# Interface mutations in an antibody Fv against a Pristionchus Ground-like domain-containing protein

The binder covers a largely helical surface of a Ground-like domain-containing protein from Pristionchus. One helical stretch presents acidic side chains among leucines and threonines, a basic loop follows, and a further helical stretch presents leucines, histidines and an arginine. All structures and binding outcomes described here are computed, not measured.

Target sequence: MPLPLPQCFHNPTGYVCCNEELNDLMVDTYTTLELRPKFQACNIQLIASHLQLNAQRHFNTSFETIVAYDDFAQKINFRGDMVCKVELGNRFMLAYATATDAYNHDLAGLRREKRVTNDFEWSSGTADSWHSIHTSFI

Starting Fv: VH: EVQLVESGGGLVQPGGSLRLSCAASGFTGITLYSSWVRQAPGKGLEWVSLIFEPGGTTYYADSVKGRFTISRDNSKNTLYLQMNSLRAEDTAVYYCARGEVDSEKNISAVWGQGTLVTVSS VL: DIQMTQSPSSLSASVGDRVTITCQASQDIDYLLNWYQQKPGKAPKLLIYDADYLATGVPSRFSGSGSGTDFTFTISSLQPEDIATYYCQQLIMPPHTFGQGTKVEIK

Predicted starting complex, target first:
């Protein structure tokens, strides 16, 4: 019922977002793609790739993204307040910072930006965040 | 008709600051982004910073992150680059550039003439 | 960061020759690649966007092709006014890196 974090809000697209910067980034990313003449709305992989790359560069942490033709339910673990869902151009998009940082897995090319997991582990471990995100994405 | 004009370059000592301006005029399309690109004497192009138009998300090259700040003033149709803690390797011609799309989805990239920044003791 | 590697770094060719420049990305950039021309003392000029679209007002002797990591820029018949340095730039993610440039001269 109430949002799990005080800073979470319903964005203008009717979905829950917990970070305004991430919401703006998702709009910027989609809009700059959509306006290009070669853009094909069916290429949701391109949208997902751009969202993930832009978010990782901007927030300097690992992100996962999902882009779909229709709405979807989700159950995710995420770090801090870095989670947003939007509907843009009749596509449904979810972006979130992964709970496991790249340093522990040595994966995302973020080695020099190693995370102190204790701070974000506490923040990302609240069950309220998980329940709110799932409810709002339906 | 469309024009970008940079200003604010000059000679500065290491550790100093400068603010570059980029005044835009004559634009009629949809602006996707505004950016700064620099070119050291005799060298290639180096991307410096970008601001996306709709949401205003900003990005920086690692070499300038924490020292440079991109911003805009829409009431003046002007883009800025605040450069702090300048180093000798920041010596370059600084171009502003704007990516646009017209109503027929043609992409254009408009560049200013450049402004020279020299960082030396 | 994505590295963009251009080849060759310079070339000389005769008027009328076909000129080919390649650009290789260190990872997949889909079609999000621009080609620019820069003459000495001037700002760069956009020639090709999204790998293969010709910018408005650009002569049809210029063309681009490729996707993913390997891209090609071609001047079908070199003209004297095409003496310049050519750059590729990826636009899939910041920093929007440029290739190191290819200087084209007339022999």
């Amino acid at each position: 019922m109430p949002l799990p974090l005080p800073q979470c809000f319903h964005n203008p697209t009717g979905y829950v977002c917990c970070n305004e910067e991430l919401n703006d980034l998702m709009v910027d990313t989609y809009t700059t793609l959509e306006l290009r003449p070669k853009f094909q709305a069916c290429n949701i992989q391109l949208i997902a790739s751009h969202l993930q790359l832009n978010a990782q560069r901007h927030f300097n942490t690992s992100f996962e993204t999902i882009v779909a033709y229709d709405d979807f339910a989700q159950k995710i673990n995420f770090r801090g307040d870095m989670v947003c869902k939007v509907e843009l151009g009749n596509r449904f998009m979810l972006a979130y910072a992964t709970a496991t940082d790249a340093y522990n897995h040595d994966l995302a090319g973020l080695r020099r930006e190693k995370r102190v997991t204790n701070d974000f582990e506490w923040s990302s471990g609240t069950a309220d965040s998980w329940h709110s995100i799932h409810t709002s994405f339906i | 008709e469309v024009q970008l004009v940079e200003s604010g370059g000059g000679l500065v000592q290491p550790g100093g600051s400068l603010r570059l301006s980029c005044a835009a005029s004559g634009f009629t399309g949809i602006t996707l982004y505004s950016s700064w690109v620099r070119q050291a004497p005799g060298k290639g192009l180096e991307w410096v910073s970008l601001i996306f138009e709709p949401g205003g998300t900003t990005y920086y090259a690692d070499s300038v992150k924490g020292r440079f700040t991109i911003s805009r003033d829409n009431s003046k149709n002007t883009l800025y680059l605040q450069m702090n803690s300048l180093r000798a390797e920041d010596t370059a011609v600084y171009y502003c550039a704007r990516g646009e799309v017209d109503s027929e989805k043609n992409i254009s990239a408009v560049w200013g003439q450049g402004t020279l920044v020299t960082v030396s003791s | 960061d994505i590295q963009m590697t251009q080849s060759p770094s310079s070339l000389s060719a005769s008027v009328g020759d076909r000129v080919t420049i390649t650009c290789q990305a260190s990872q997949d950039i889909d079609y999000l690649l621009n080609w620019y021309q820069q003459k000495p003392g001037k700002a760069p000029k956009l020639l090709i966007y999204d790998a293969d679209y010709l910018a408005t007002g650009v002569p049809s002797r210029f063309s681009g092709s490729g996707s993913g990591t390997d891209f090609t820029f071609t001047i079908s018949s070199l003209q004297p006014e095409d003496i310049a340095t050519y750059y590729c730039q990826q636009l899939i993610m910041p920093p929007h890196t440029f290739g190191q440039g290819t200087k084209v001269e007339i022999k």

Binder residues are labelled VH or VL and are numbered sequentially along each chain, not by an antibody convention. Each step mutates the running best, initially the starting Fv, and is compared with it.

## Step 1. VH S103E

VH S103 lies in CDR-H3 and has no persistent contact with the target. Following S103E, the binder is predicted to bind about as strongly as before. The glutamate also finds no lasting partner, which probably explains why the added charge matters little. The mutation is not carried forward.

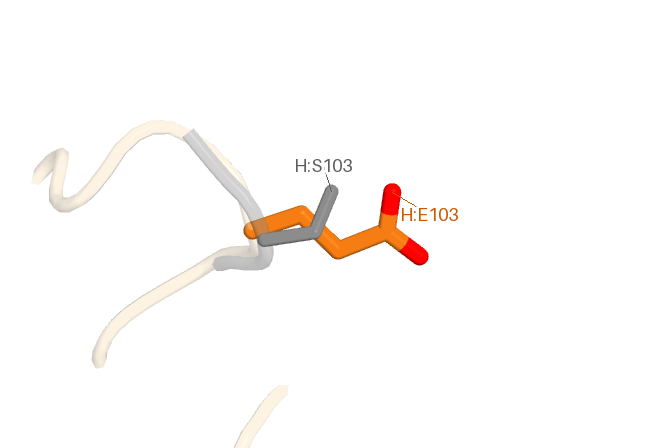
VH S103E, with the old side chain in gray and the new in orange; target residues, blue in other close-ups, are too distant to appear. Dashes in these pictures mark polar contacts in a single prediction; the discussion ignores those that don't recur across predictions.

## Step 2. VL Y49R

The framework residue VL Y49 grazes target P37. For predicted binding, Y49R is detrimental. The arginine makes no stable contact. Elsewhere, VL P94 gains a backbone hydrogen bond to target R57, but packing is lost between VL D30 and target L46 and between VL I92 and target H50. The ring may help seat VL against the target, and the tyrosine stays.

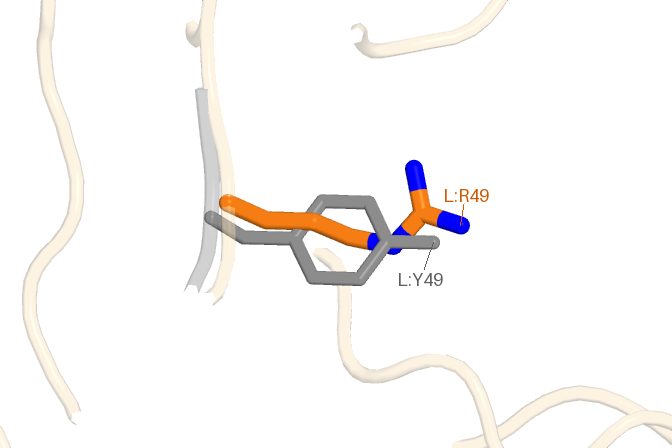
VL Y49R, with the earlier binder superimposed on the new pose and no target residue near enough to draw.

## Step 3. VL D52Y

VL D52, in CDR-L2, forms a salt bridge with target K38. D52Y is expected to weaken the complex. The tyrosine rests against K38 but cannot pair with its charge, a loss that apparently outweighs a new hydrogen bond from VH T57 to the backbone of target L25. The aspartate is retained.

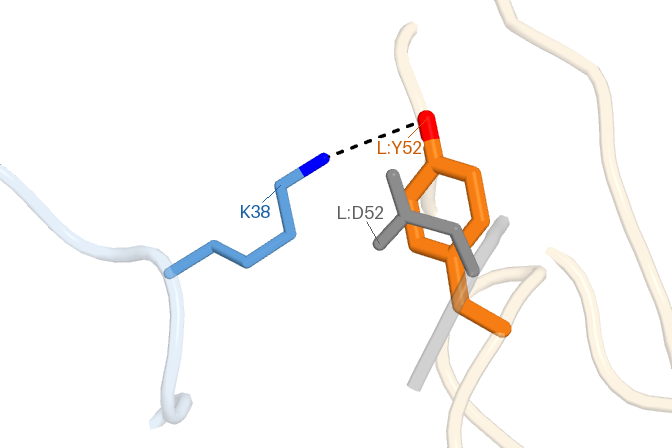
VL D52Y beside target K38.

## Step 4. VH Y59R and VL P94I

VH Y59, in CDR-H2, lies against target N54, R57 and H58, while VL P94, in CDR-L3, only brushes N54 and R57. The double variant is modelled to bind less tightly than the running best.

VH R59 keeps only the contact with target H58. VL I94 makes a backbone hydrogen bond to target R57, which VL M93 now also touches. However, backbone hydrogen bonds from VH G56 to target D28 and from VH Y60 to target R57 disappear. Replacing a ring with a positive charge beside R57 is a plausible cause, although neither mutation is tested alone. Both are dropped.

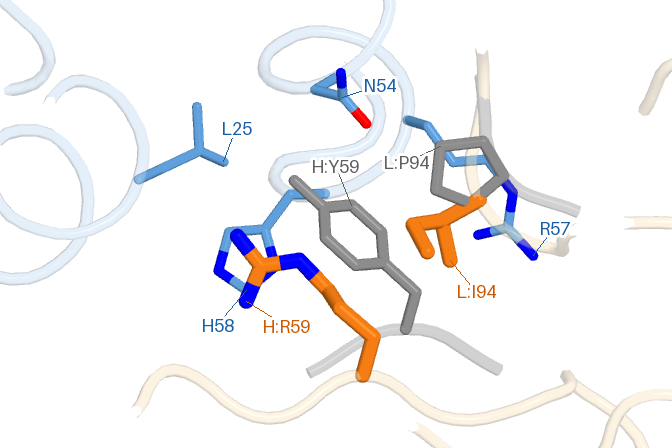
VH Y59R and VL P94I with target L25, N54, R57 and H58.

## Step 5. VH K105L

In CDR-H3, VH K105 touches target P37 and hydrogen bonds to the backbone of target E34. The binder bearing K105L is predicted to underperform the running best. Leucine preserves the P37 contact, but its side chain cannot donate a hydrogen bond, which likely accounts for the decline. The lysine stays.

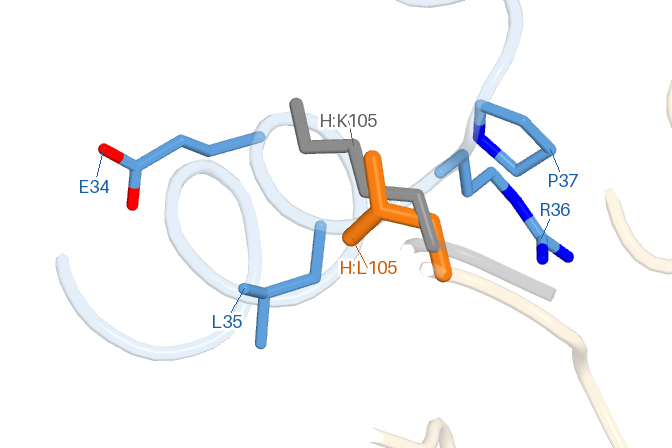
VH K105L with target E34, L35, R36 and P37.

## Step 6. VH G55P and VL L32Y

VH G55, in CDR-H2, makes a backbone hydrogen bond to target D28, and VL L32, in CDR-L1, sits against target R36 and H50. With both mutations, computed binding deteriorates sharply relative to the running best.

The variant cannot be placed reliably on the target, so its contacts are unknown. Proline lacks an amide hydrogen and restricts the backbone, while tyrosine may crowd the space that leucine fills. Either could be responsible, and neither is kept.

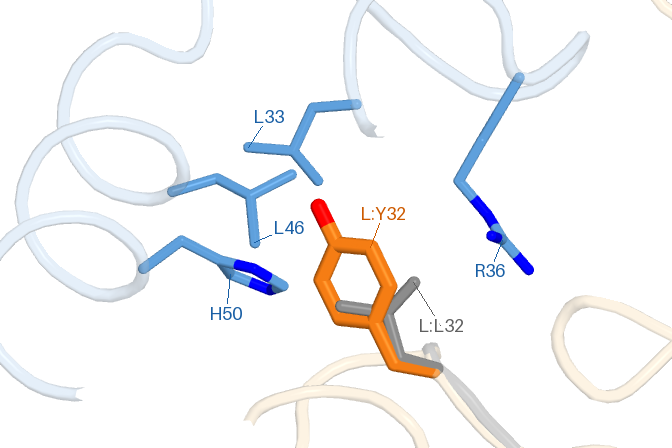
VL L32Y, superimposed on the earlier design's pose, with target L33, R36, L46 and H50.

## Step 7. VL D30N and VL I92V

VL D30, in CDR-L1, contacts target L46. VL I92, in CDR-L3, lies against target H50 and L53 and makes a backbone hydrogen bond to H50. Following D30N and I92V, the binder is predicted to bind more strongly, and it becomes the running best.

VL N30 still touches target L46, whereas VL V92 keeps only its packing against target H50. These contacts do not explain the gain. A neutral amide may suit the neighboring leucine better than a carboxylate does, but this step cannot separate the mutations.

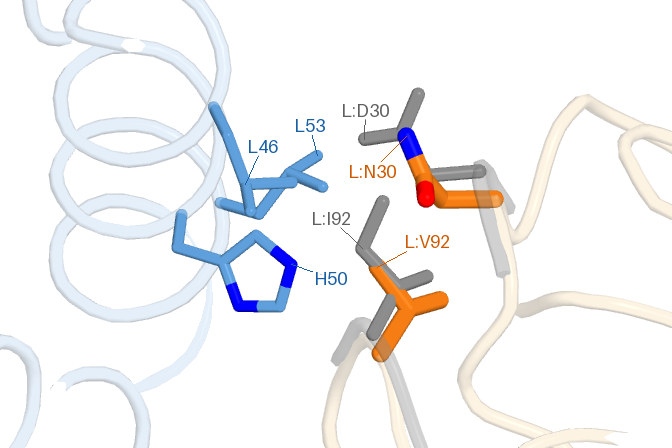
VL D30N and VL I92V with target L46, H50 and L53.

## Step 8. VL M93W

VL M93, in CDR-L3, rests against target L53. For modelled binding, M93W is detrimental. Tryptophan still reaches L53, but VH Y59 loses a hydrogen bond to the backbone of target N54. VH K65 also no longer sits near the like charge of target R57, apparently without sufficient benefit. The rigid indole may disturb a junction that flexible methionine fits, and the mutation is discarded.

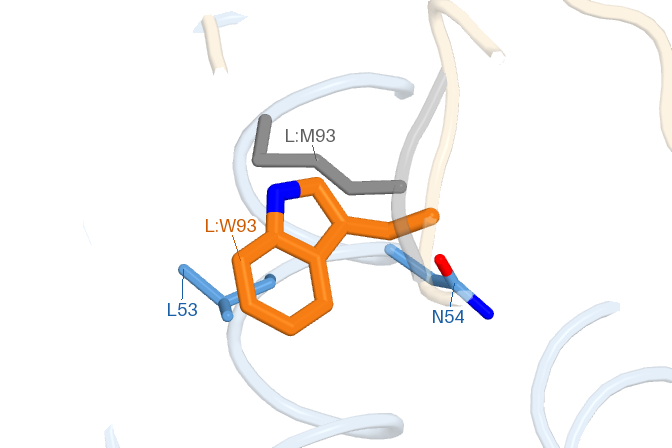
VL M93W with target L53 and N54.

## Step 9. VH G55L

VH G55, whose backbone bonds to target D28, is now mutated alone. G55L is expected to weaken the complex greatly. No dependable binding geometry emerges. Both leucine and proline could obstruct a turn that needs glycine's small size or backbone freedom to approach D28, although VL L32Y may also have contributed in step 6. The glycine is retained.

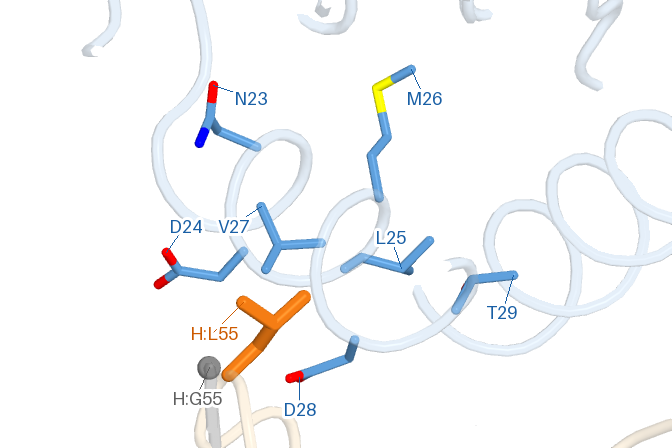
VH G55L, superimposed on the earlier design's pose, with target N23 through T29.

## Step 10. VL Y49V

In the running best, framework residue VL Y49 lies against target P37. The Y49V variant is computed to bind less tightly. Valine only skims target R36, and neighboring VL D50 loses its backbone hydrogen bond to target K38. Together with step 2, this suggests that tyrosine supports the target loop in a way that neither arginine nor valine reproduces. The running best is unchanged.

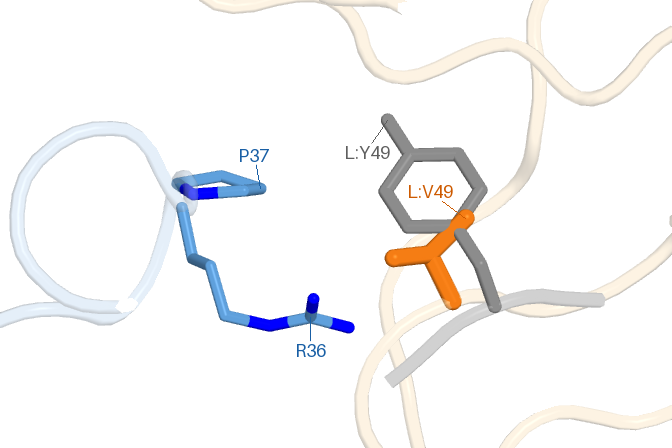
VL Y49V with target R36 and P37.

## Step 11. VH P54K

VH P54, in CDR-H2, touches target T31. The binder bearing P54K is predicted to outperform the running best, and the mutation is carried forward.

The lysine lies against target V27 instead, and VL P94 gains a backbone hydrogen bond to target R57. Removing proline may relax the turn, and a positive charge may suit this acidic helix, although no salt bridge to the lysine appears.

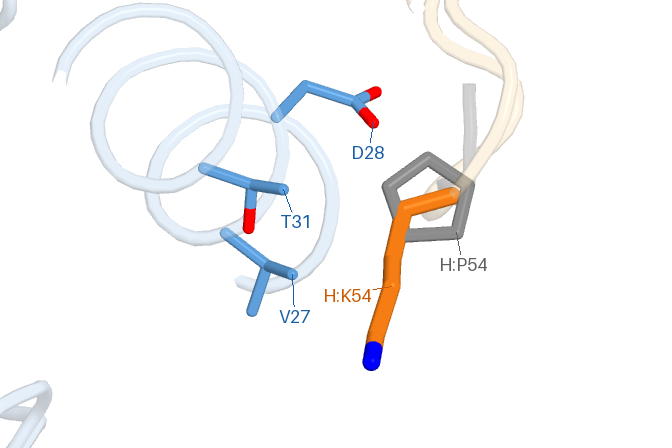
VH P54K with target V27, D28 and T31.

## Step 12. VH E53D and VL Y31F

VH E53, in CDR-H2, has only marginal contact with target D28, while VL Y31, in CDR-L1, packs against target K38 and L46. With both mutations, predicted binding remains essentially unchanged.

VH D53 stays marginal and VL F31 keeps the ring's contacts, suggesting that the hydroxyl is dispensable, though opposing effects could cancel. VH K54 loses contact with target V27, and VH T57 loses its hydrogen bond to the backbone of target L25, at no evident net cost. Neither mutation is adopted.

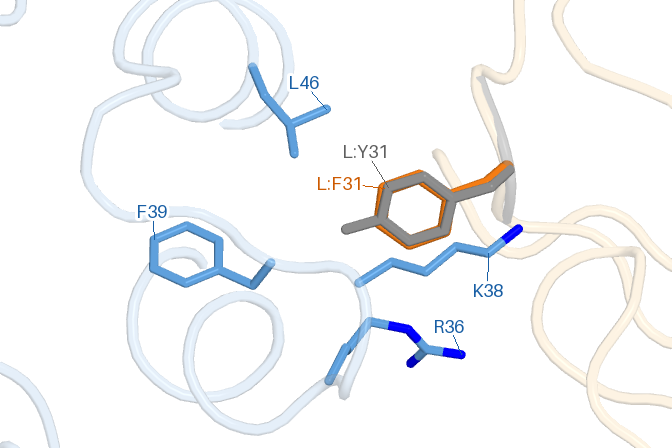
VL Y31F with target R36, K38, F39 and L46.

## Step 13. VL Y53I

VL Y53, in CDR-L2, covers target P37 and K38. Following Y53I, the binder is expected to bind about as strongly as before. Isoleucine meets the same residues, and VL D50 adds packing against K38. Nonpolar bulk seems sufficient here, with or without a ring. The running best keeps its tyrosine.

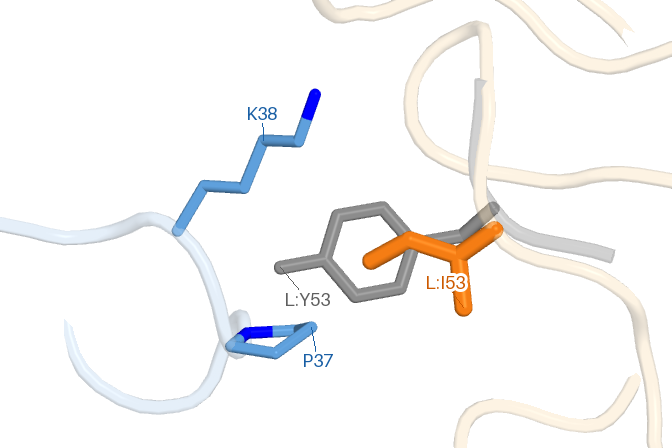
VL Y53I with target P37 and K38.

## Step 14. VL V92I

VL V92 touches target H50, and this mutation restores the starting isoleucine. For predicted binding, V92I is beneficial, and the variant becomes the running best.

Isoleucine recovers the contact with target L53 and the backbone hydrogen bond to H50, while VL L32 trades target H50 for target L33. Hydrogen bonds from VH T57 to target L25 and from VL P94 to target R57 are lost, but the longer side chain's fit apparently outweighs them. This points to VL D30N as the source of the gain in step 7, with the caveat that VH K54 is now present.

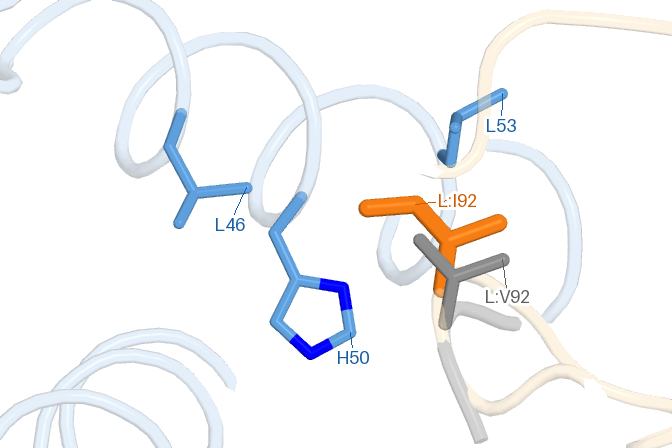
VL V92I with target L46, H50 and L53.

## Step 15. VL Y31R

The ring of VL Y31 contacts target K38 and L46. Y31R is expected to weaken the complex greatly. Arginine still touches K38 but brings a like charge close to it and gives up L46. VL L32 also loses target L33, and VL D50 loses its backbone hydrogen bond to target K38. Repulsion and lost aromatic packing are the likely causes, consistent with the tolerance of phenylalanine in step 12. The mutation is discarded.

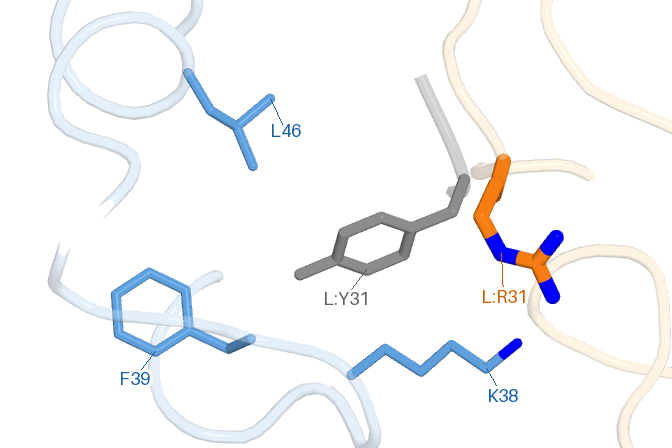
VL Y31R with target K38, F39 and L46.

## Final design

The overall best is the design from step 14, which differs from the start by VH P54K and VL D30N. It is predicted to bind far better than the starting Fv, and its interface is modelled with confidence.

Final Fv: VH: EVQLVESGGGLVQPGGSLRLSCAASGFTGITLYSSWVRQAPGKGLEWVSLIFEKGGTTYYADSVKGRFTISRDNSKNTLYLQMNSLRAEDTAVYYCARGEVDSEKNISAVWGQGTLVTVSS VL: DIQMTQSPSSLSASVGDRVTITCQASQDINYLLNWYQQKPGKAPKLLIYDADYLATGVPSRFSGSGSGTDFTFTISSLQPEDIATYYCQQLIMPPHTFGQGTKVEIK

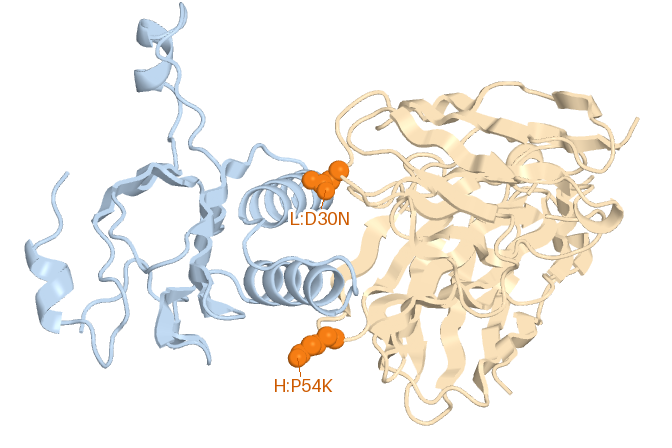
The final complex, with the target in pale blue, the binder in pale orange and the side chains of VH K54 and VL N30 as orange spheres.

## What the predictions favor

At the target's acidic helix, the predictions favor a close approach by CDR-H2, with the backbone of VH G55, G56 and T57 bonding to target D28. Glycine appears important at VH 55, and lysine is preferred to proline at VH 54. VH I30, L32 and F52 add packing but are untested.

At the basic loop, they favor acidic partners, VL D50 and D52, for target R36 and K38. They also favor rings at VL 31 and 49 and lysine over leucine at VH 105, while VL 53 accepts tyrosine or isoleucine.

Along the helix from target L46 to H58, they favor isoleucine at VL 92, methionine over tryptophan at VL 93 and, less directly, asparagine at VL 30 and tyrosine at VH 59. VH D62 and VL D1 pair with target R57.

The predictions argue most strongly against bulk at VH 55 and positive charge at VL 31. They also discourage removing the salt bridge to target K38 or the aromatic support for target P37.